User: The target is a bacterial Ig-like domain-containing protein from Chloroflexota.

Target sequence: MTFNLALDFEGIGDESVVRSDTVLLRGRTAPDAIVSVNGVIIPVQADGTFELTLALDPGPNLIEIVASDLDGNSVSSSLAIISIPEDSP

Starting antibody Fv, numbered sequentially along each chain: VH: EVHLQQSGPELVKPGASVKMSCKTSGYIYINDAMHWMKQSHGKSLEWIGGIKLLTLKTTYNQKFKVRATLTVGRSSSTAYMDLRSLTSEDSAVYYCVRDHLLSEEPMDVWGAGTTVTVSS VL: DIVLTQSPGSLTVSLGQRATISCRASESVRILRFSLMHWYQQKPGQSPKLLIYRASNLAFGIPARFNGSGSGTDFALTINPVEADDVATYFCQQDLKLPLTFGGGTKLEIK

Structure prediction before any mutation:
Amino acid sequence: MTFNLALDFEGIGDESVVRSDTVLLRGRTAPDAIVSVNGVIIPVQADGTFELTLALDPGPNLIEIVASDLDGNSVSSSLAIISIPEDSP
Amino acid sequence: EVHLQQSGPELVKPGASVKMSCKTSGYIYINDAMHWMKQSHGKSLEWIGGIKLLTLKTTYNQKFKVRATLTVGRSSSTAYMDLRSLTSEDSAVYYCVRDHLLSEEPMDVWGAGTTVTVSS
Amino acid sequence: DIVLTQSPGSLTVSLGQRATISCRASESVRILRFSLMHWYQQKPGQSPKLLIYRASNLAFGIPARFNGSGSGTDFALTINPVEADDVATYFCQQDLKLPLTFGGGTKLEIK
């Protein structure tokens, strides 16, 4: 029996509201897992860490993260980040 | 746990500049912003500006934009504010404040403040 | 700039009573379902401390006797029951638009 595949994020609060058009998504999963962010596979380090710089549109941004291991287990998470543009209008 | 250690009090003459520091100890998120606030004696707070640690992008209150410069020393985990052309109206306590951008809670860690006194 | 007007400027209450402090914004501080209005406590000689974020949410470690309410432009902080430790100045603050702005403060005293 396998336990749930780990998928943890650094410092992310529920439904974040940020005055920024850019944030760094940083997280951790199993070392041999494959991670996708909005359908795009990203590198995972040997210790299971991953990161991706996200460009944010004004207003709601829905970020879908999926981690999968070689045994076919997967876990997903959805993050909502609301971006407030600094100079708009 | 995050702590912000601010530089000591400053006594300066009108027309001078002051550069204050705000050293972060403990865990630091790259997605933090550092803000600077002014509080004159017995009054409320004014936002001077902010700097994002990830991008180093700065934003300023128009009232301070010409006279204030915010920077970060990357290796020292220290934020700085340089305030120029001081007058007696700049006598105040200046706070640095951490804003954890991806948290629900804004501006959750405050320094103890740097007191600036501008003598005539 | 969004101007925040607090009332009253000072308030004296008895221990165990209810204290209510209001904050009015000159324009709405709402985005989607969130009101970006926050409340801070500042005891004499200390830095401000976050009490309430997004109008009605208790910050970490804040006792439930603090309550925030309101939306859009009209907000209130209620302390019930008032305890001796609550002697402080209270500020509202918005972060919807730059510049970030604070209310003028309300000083709470115990008689």
């Amino acid at each position: 029996m396998t336990f749930n595949l780990a998928l943890d994020f650094e410092g992310i609060g529920d439904e974040s509201v940020v005055r920024s058009d850019t944030v760094l998504l940083r997280g951790r999963t199993a070392p041999d897992a494959i991670v996708s962010v909005n359908g795009v596979i990203i590198p995972v380090q040997a210790d299971g860490t991953f990161e991706l710089t996200l460009a944010l549109d004004p207003g709601p941004n829905l970020i879908e993260i999926v981690a999968s291991d070689l045994d076919g287990n997967s876990v997903s998470s959805s993050l909502a980040i609301i971006s407030i543009p600094e100079d708009s209008p | 746990e995050v702590h912000l250690q601010q530089s000591g009090p400053e006594l300066v003459k009108p027309g001078a500049s002051v550069k204050m520091s705000c050293k972060t100890s403990g865990y630091i998120y790259i997605n933090d912003a550092m803000h600077w606030m002014k509080q004159s004696h017995g009054k409320s707070l004014e936002w001077i500006g902010g700097i994002k640690l990830l991008t180093l992008k700065t934003t300023y209150n128009q009232k301070f934009k010409v006279r204030a410069t915010l920077t970060v020393g990357r290796s020292s985990s220290t934020a700085y504010m340089d305030l120029r052309s001081l007058t007696s109206e700049d006598s105040a306590v200046y706070y640095c404040v951490r804003d954890h951008l991806l948290s629900e809670e804004p501006m959750d860690v405050w320094g103890a403040g740097t007191t600036v006194t501008v003598s005539s | 700039d969004i101007v925040l007007t607090q009332s009253p400027g000072s308030l004296t209450v008895s221990l165990g009573q209810r204290a209510t402090i209001s904050c009015r914004a000159s324009e709405s501080v709402r985005i989607l379902r969130f009101s970006l209005m926050h409340w801070y406590q500042q005891k004499p000689g200390q830095s401000p401390k976050l009490l309430i974020y997004r109008a009605s949410n208790l910050a970490f470690g804040i006792p439930a006797r603090f309550n925030g309410s309101g939306s859009g432009t009209d907000f209130a902080l209620t302390i019930n029951p008032v305890e001796a430790d609550d002697v402080a100045t209270y500020f509202c603050q918005q972060d919807l638009k730059l510049p970030l702005t604070f209310g003028g403060g309300t000083k709470l005293e115990i008689k």

Advisor: All structures and outcomes here are computational predictions, and none has been checked by experiment.

User: What does heavy T55E do in the first round?

Advisor: It is predicted to be neutral, so the starting design remains the parent, the best design so far. Heavy Thr55 in CDR-H2 rests against target Thr22. Glutamate gives up that contact and brings a negative charge near target Asp21, while heavy Lys52 moves its hydrogen bond from the backbone of target Arg19 to target Ser20. The interface seems to absorb these changes.

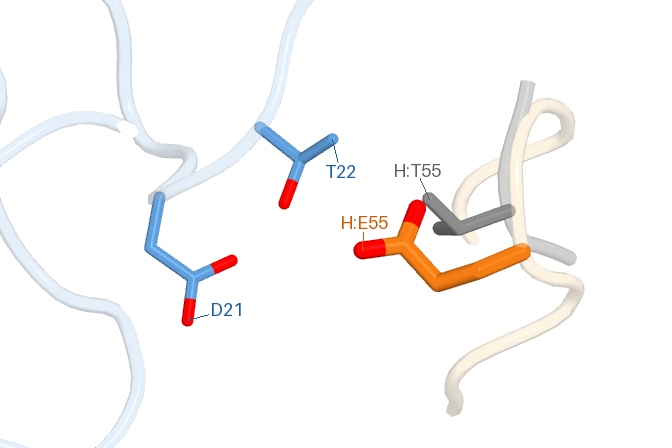
Heavy T55E is shown with target Asp21 and Thr22, with the old side chain in gray, the new one in orange and target residues in blue. In every panel, a dashed line is a polar contact in that particular model; the text counts only contacts that most of the models share.

User: How does light F34S fare?

Advisor: It scores below the parent. Light Phe34 in CDR-L1 lies against target Glu15 and Val17, and with serine the complex cannot be modelled reliably. A small polar side chain probably cannot cover the valine as the aromatic ring does.

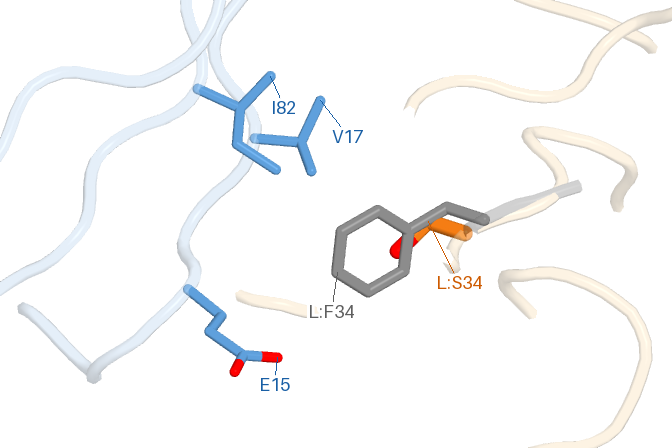
Light F34S is shown with target Glu15, Val17 and Ile82.

User: And heavy L54N?

Advisor: This variant is predicted to bind far worse. Heavy Leu54 in CDR-H2 lies across Thr22, Val23 and Leu24 on a target strand. Asparagine is similar in size but polar, and it leaves the binding mode uncertain, which suggests that this patch needs a hydrophobic partner.

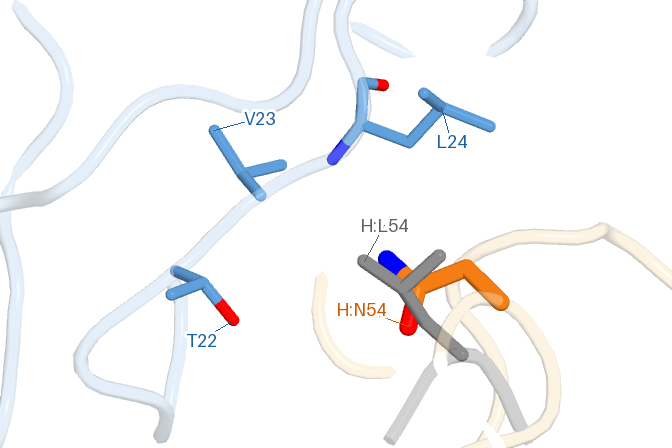
Heavy L54N appears beside target Thr22, Val23 and Leu24.

User: What about heavy Y27N?

Advisor: It ranks about level with the parent and is not kept. Heavy Tyr27 in CDR-H1 touches target Glu10 and hydrogen-bonds to it, whereas asparagine makes no lasting contact with the target. That interaction appears dispensable, perhaps because water can satisfy the glutamate just as well.

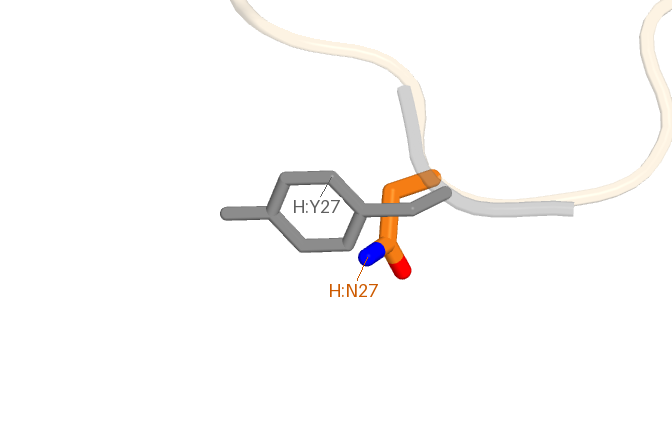
Heavy Y27N is shown with the old binder laid onto the new pose and no target residue close enough to draw.

User: What happens with heavy N31V?

Advisor: The mutation is predicted to be deleterious. Heavy Asn31 in CDR-H1 contacts target Val23 and Leu24 and hydrogen-bonds to the latter's backbone. The valine variant has no dependable placement on the target. Although the neighbours are hydrophobic, the amide's hydrogen bond probably matters, and a valine side chain cannot supply it.

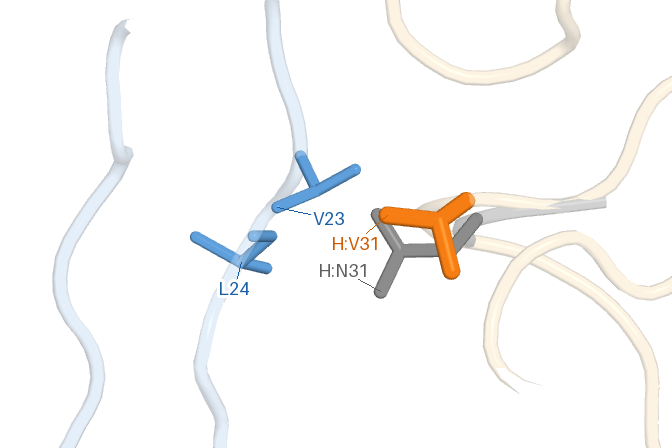
Heavy N31V is laid onto the parent's pose beside target Val23 and Leu24.

User: How does heavy E104Y compare?

Advisor: It scores about the same, and the parent stays. Heavy Glu104 in CDR-H3 only grazes target Asp14, and tyrosine finds no steady partner, though heavy Leu102 gains a contact with target Val18. This position seems to contribute little in this pose.

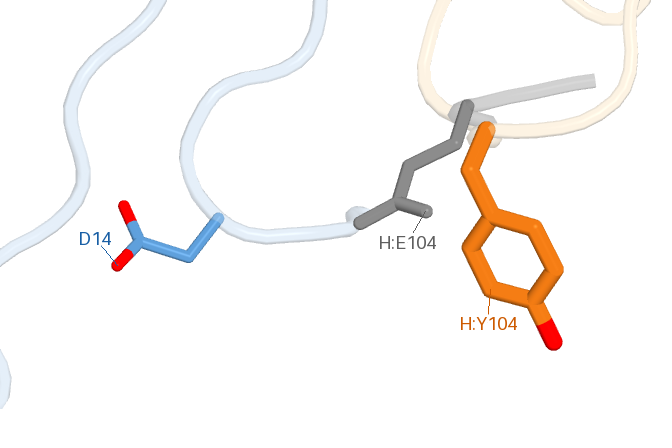
Heavy E104Y is shown with target Asp14.

User: The next round combines light I31S, F34R and L98D. What is the result?

Advisor: The combination ranks far worse, with no reliable model of the complex. In the parent, light Ile31 in CDR-L1 meets target Ile82, light Phe34 covers target Glu15 and Val17, and light Leu98 in CDR-L3 lies against target Arg19. Making all three polar or charged plausibly strips away hydrophobic contact, but the loss cannot be assigned to any one mutation.

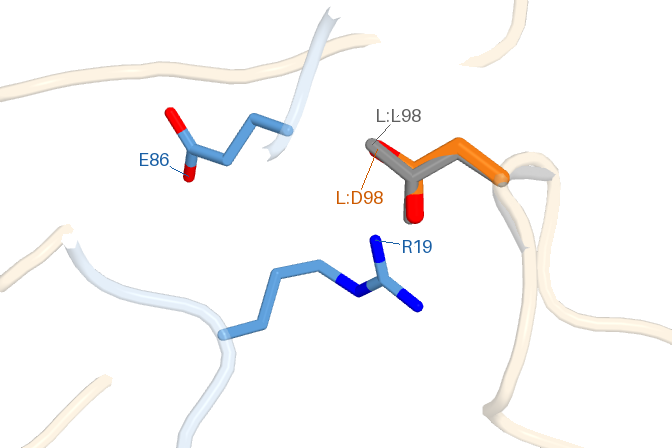
Light L98D is laid onto the parent's pose with target Arg19 and Glu86.

User: What does heavy T59I do?

Advisor: Its predicted effect is neutral, so it is not carried forward. Heavy Thr59 in CDR-H2 just brushes target Glu86, and isoleucine has no persistent contact. The pose shifts, and heavy Lys52 trades its bond to the backbone of target Arg19 for a hydrogen bond to target Ser20 and a salt bridge with target Asp21. Possibly offsetting this, heavy Asp99 approaches the like charge of target Glu86, and heavy Tyr29 leaves target Glu10.

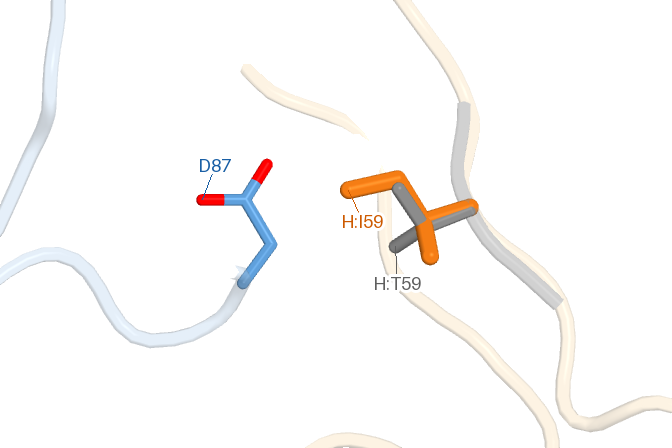
Heavy T59I is shown with target Asp87, with the old binder laid onto the new pose.

User: What about heavy L101A and L102M together with light L100R?

Advisor: That design is far inferior by the score, and its docking is uncertain. In the parent's CDR-H3, heavy Leu101 touches target Val18, while heavy Leu102 sits against target Ile12 and Val23 and bonds through its backbone to target Gly13 and Ser16. Light Leu100 in CDR-L3 has no stable target contact. Disturbing the hydrophobic fit of CDR-H3 is a plausible cause, although the new arginine could also contribute.

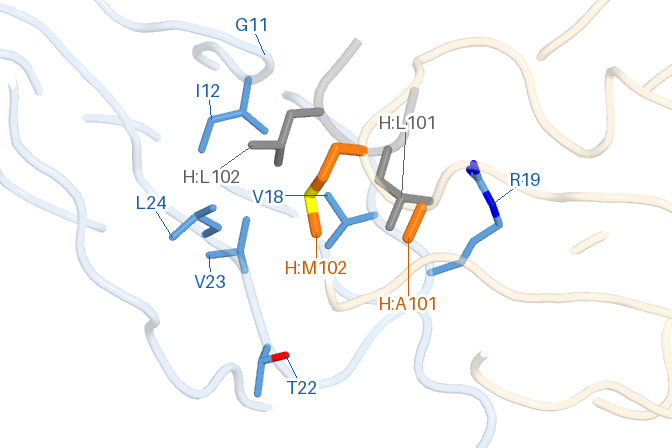
Heavy L102M and L101A are shown with target Gly11, Ile12, Val18, Arg19, Thr22, Val23 and Leu24.

User: And heavy K52L?

Advisor: It scores far below the parent. Heavy Lys52 in CDR-H2 hydrogen-bonds to the backbone of target Arg19, touches target Ser20 and forms a salt bridge with target Glu86. Leucine can make neither polar interaction, which may be why no convincing complex emerges.

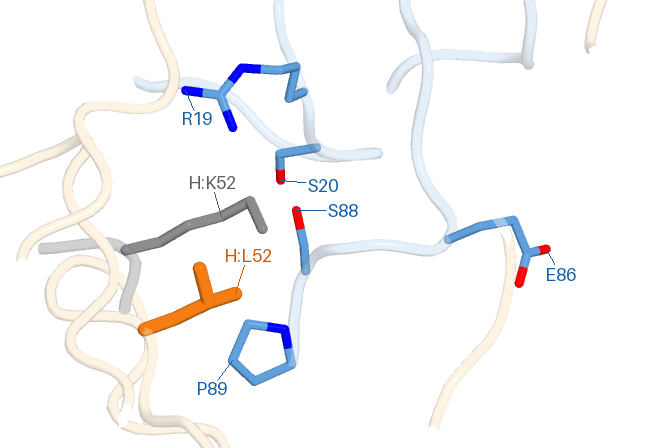
Heavy K52L appears with target Arg19, Ser20, Glu86, Ser88 and Pro89.

User: How does heavy L102P fare?

Advisor: Binding is predicted to be far worse, and the pose is unresolved. Heavy Leu102 uses its side chain against target Ile12 and Val23, and its backbone against target Gly13 and Ser16. Proline has less reach, lacks an amide hydrogen and restricts the backbone, so it could disrupt both kinds of contact.

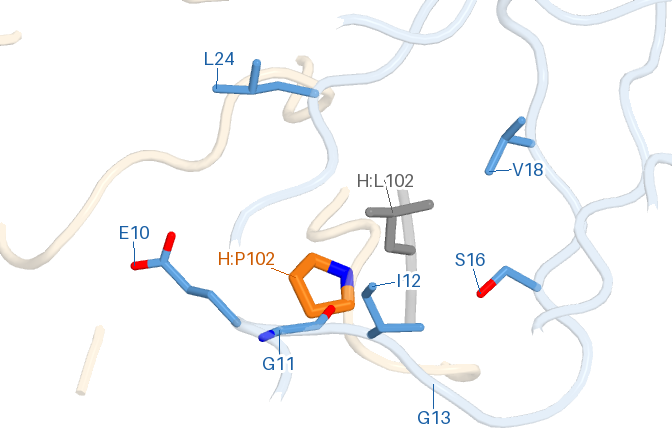
Heavy L102P is laid onto the parent's pose among target Glu10, Gly11, Ile12, Gly13, Ser16, Val18 and Leu24.

User: What happens with light L98H?

Advisor: It ranks better and becomes the new parent. Where light Leu98 lies against target Arg19, histidine meets target Glu86 and Asp87, an acidic stretch that plausibly suits a polar ring able to donate hydrogen bonds. The pose also shifts. Heavy Lys52 leaves the backbone of target Arg19 to bond with target Ser20 and Asp21, the backbone of heavy His100 bonds to target Arg19, and heavy Tyr29 loses target Glu10. The gain may come partly from this wider rearrangement.

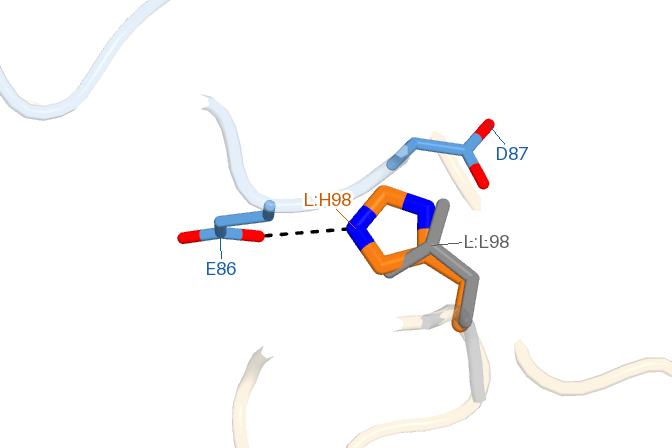
Light L98H is shown with target Glu86 and Asp87, with the old binder laid onto the new pose.

User: On that parent, what does heavy L101I do?

Advisor: It is predicted to bind worse. Heavy Leu101 now lies against target Arg19 and Ser20 and shares a backbone hydrogen bond with that arginine. Isoleucine only skims target Val17, Val18 and Ser20, and the pose moves, undoing the new bonds of heavy Lys52 and His100. Branching next to the backbone may fit poorly in this setting.

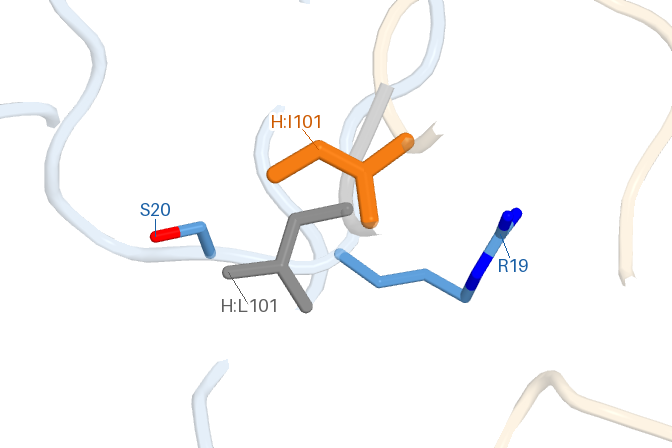
Heavy L101I is shown with target Arg19 and Ser20.

User: And heavy K52Q?

Advisor: This mutation is predicted to be strongly deleterious. Heavy Lys52 hydrogen-bonds to target Ser20 and pairs with the charge of target Asp21. Glutamine can form hydrogen bonds but is uncharged, and the variant has no trustworthy pose, so this parent may depend on the salt bridge.

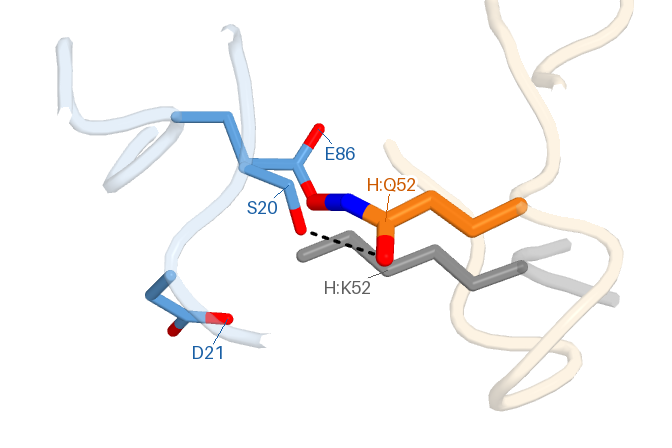
Heavy K52Q appears beside target Ser20, Asp21 and Glu86.

User: What about heavy S103P?

Advisor: It ranks far worse. The backbone of heavy Ser103 in CDR-H3 hydrogen-bonds to target Arg19, and with proline the antibody cannot be placed with confidence. The ring probably removes that bond or bends the loop away from a suitable shape.

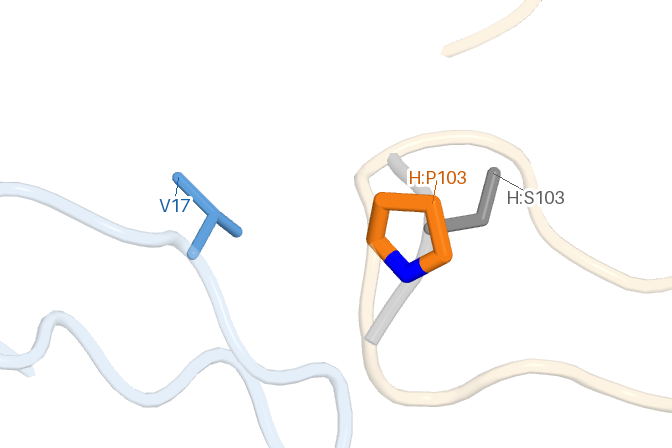
Heavy S103P is laid onto the parent's pose near target Val17.

User: What comes of combining heavy I30N, K52Q and L101I?

Advisor: The combination scores far above the parent, and all three mutations are carried forward. In CDR-H1, heavy Asn30 touches target Leu24 as isoleucine does. Heavy Gln52 keeps the hydrogen bond to target Ser20 and rests against it, but has no salt bridge. Heavy Ile101 retains leucine's contacts, including the backbone bond to target Arg19, and adds target Val18.

The pose shifts, so that heavy Lys57 pairs with target Asp21, heavy Thr55 meets target Thr22, and heavy Asp99 lies against target Arg19. Contacts are lost between heavy Glu104 and target Val17, heavy Glu105 and target Arg19, and light Phe34 and target Ile84.

Heavy K52Q and L101I each score below the same parent alone, so their effects depend on context. Heavy Lys57 taking over the salt bridge may make glutamine acceptable. Heavy I30N is not tried alone, and no single mutation can take the credit.

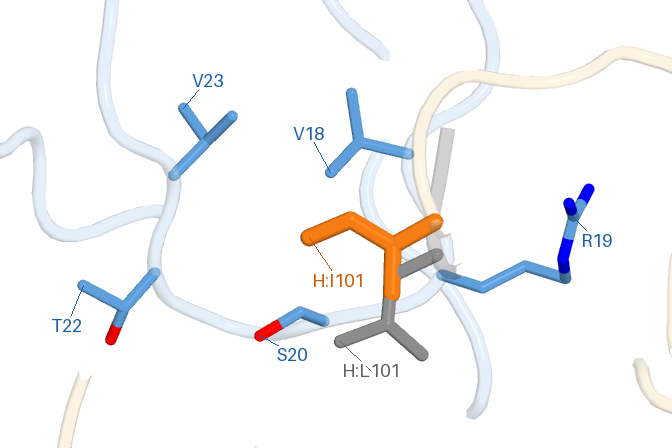
Heavy L101I is shown with target Val18, Arg19, Ser20, Thr22 and Val23.

User: How does heavy T59N fare on this parent?

Advisor: It is far inferior by the score. Heavy Thr59 has no steady target contact, and asparagine only grazes target Glu86. Elsewhere, heavy Gln52 loses its hold on target Ser20, and heavy Asp99 no longer lies against target Arg19. The damage seems indirect, and the contacts at the mutated position do not explain its size.

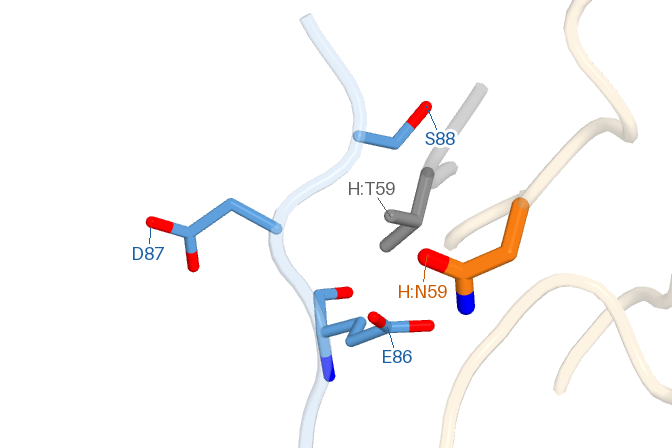
Heavy T59N appears with target Glu86, Asp87 and Ser88.

User: And heavy S103P in this background?

Advisor: It scores below the parent. Proline touches target Glu15 but gives up serine's backbone bond to target Arg19. In the shifted pose, heavy Tyr29 meets target Glu10 and Gly11, and heavy Asn31 bonds to that glycine's backbone, while heavy Gln52 and Thr55 lose target Ser20 and Thr22, respectively. The new contacts apparently do not make up for those lost.

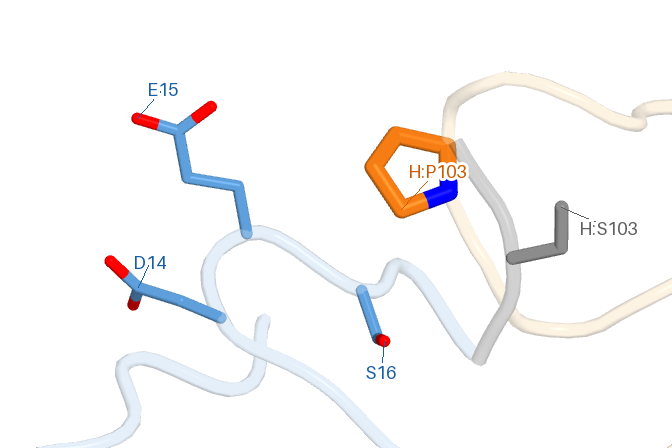
Heavy S103P is shown with target Asp14, Glu15 and Ser16, with the old binder laid onto the new pose.

User: Which design is best overall?

Advisor: It is the one carrying light L98H with heavy I30N, K52Q and L101I. It is predicted to bind far better than the start, and its interface is modelled with confidence.

Final design: VH: EVHLQQSGPELVKPGASVKMSCKTSGYIYNNDAMHWMKQSHGKSLEWIGGIQLLTLKTTYNQKFKVRATLTVGRSSSTAYMDLRSLTSEDSAVYYCVRDHILSEEPMDVWGAGTTVTVSS VL: DIVLTQSPGSLTVSLGQRATISCRASESVRILRFSLMHWYQQKPGQSPKLLIYRASNLAFGIPARFNGSGSGTDFALTINPVEADDVATYFCQQDLKHPLTFGGGTKLEIK

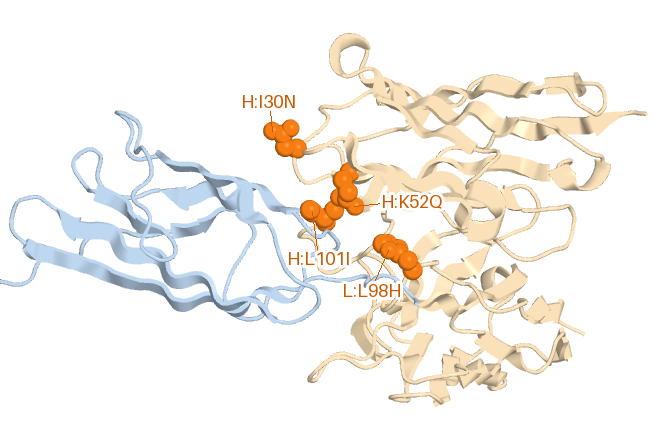
The whole final complex is shown with the target in pale blue, the binder in pale orange and the side chains that differ from the start as orange spheres.

User: What does this target want from a binder?

Advisor: The predictions favor a CDR-H3 that holds target Arg19, through a salt bridge from heavy Asp99 and backbone hydrogen bonds from heavy His100, Ile101 and Ser103. Around it they favor hydrophobic side chains: heavy Ile101 and Leu102 at the patch formed by target Ile12, Val18 and Val23, heavy Leu54 along target Thr22 to Leu24, light Phe34 on target Val17, and probably light Ile31 on target Ile82 and Ile84.

Polar partners complete the modelled interface. Heavy Asn31 bonds to the backbone of target Leu24, heavy Gln52 to target Ser20, heavy Lys57 to target Asp21, and light His98 to the target loop from Glu86 to Ser88. Heavy Gln52 and Ile101 are favored only as a set with heavy Asn30; as single changes, they rank worse than lysine and leucine.

The predictions argue against proline at heavy 102 or 103, small polar replacements for heavy Leu54 or light Phe34, aliphatic replacements at heavy 31 or 52, and asparagine at heavy 59. Heavy 27, 55 and 104 tolerate the mutations tried in the starting design, though that tolerance may not survive a change of pose.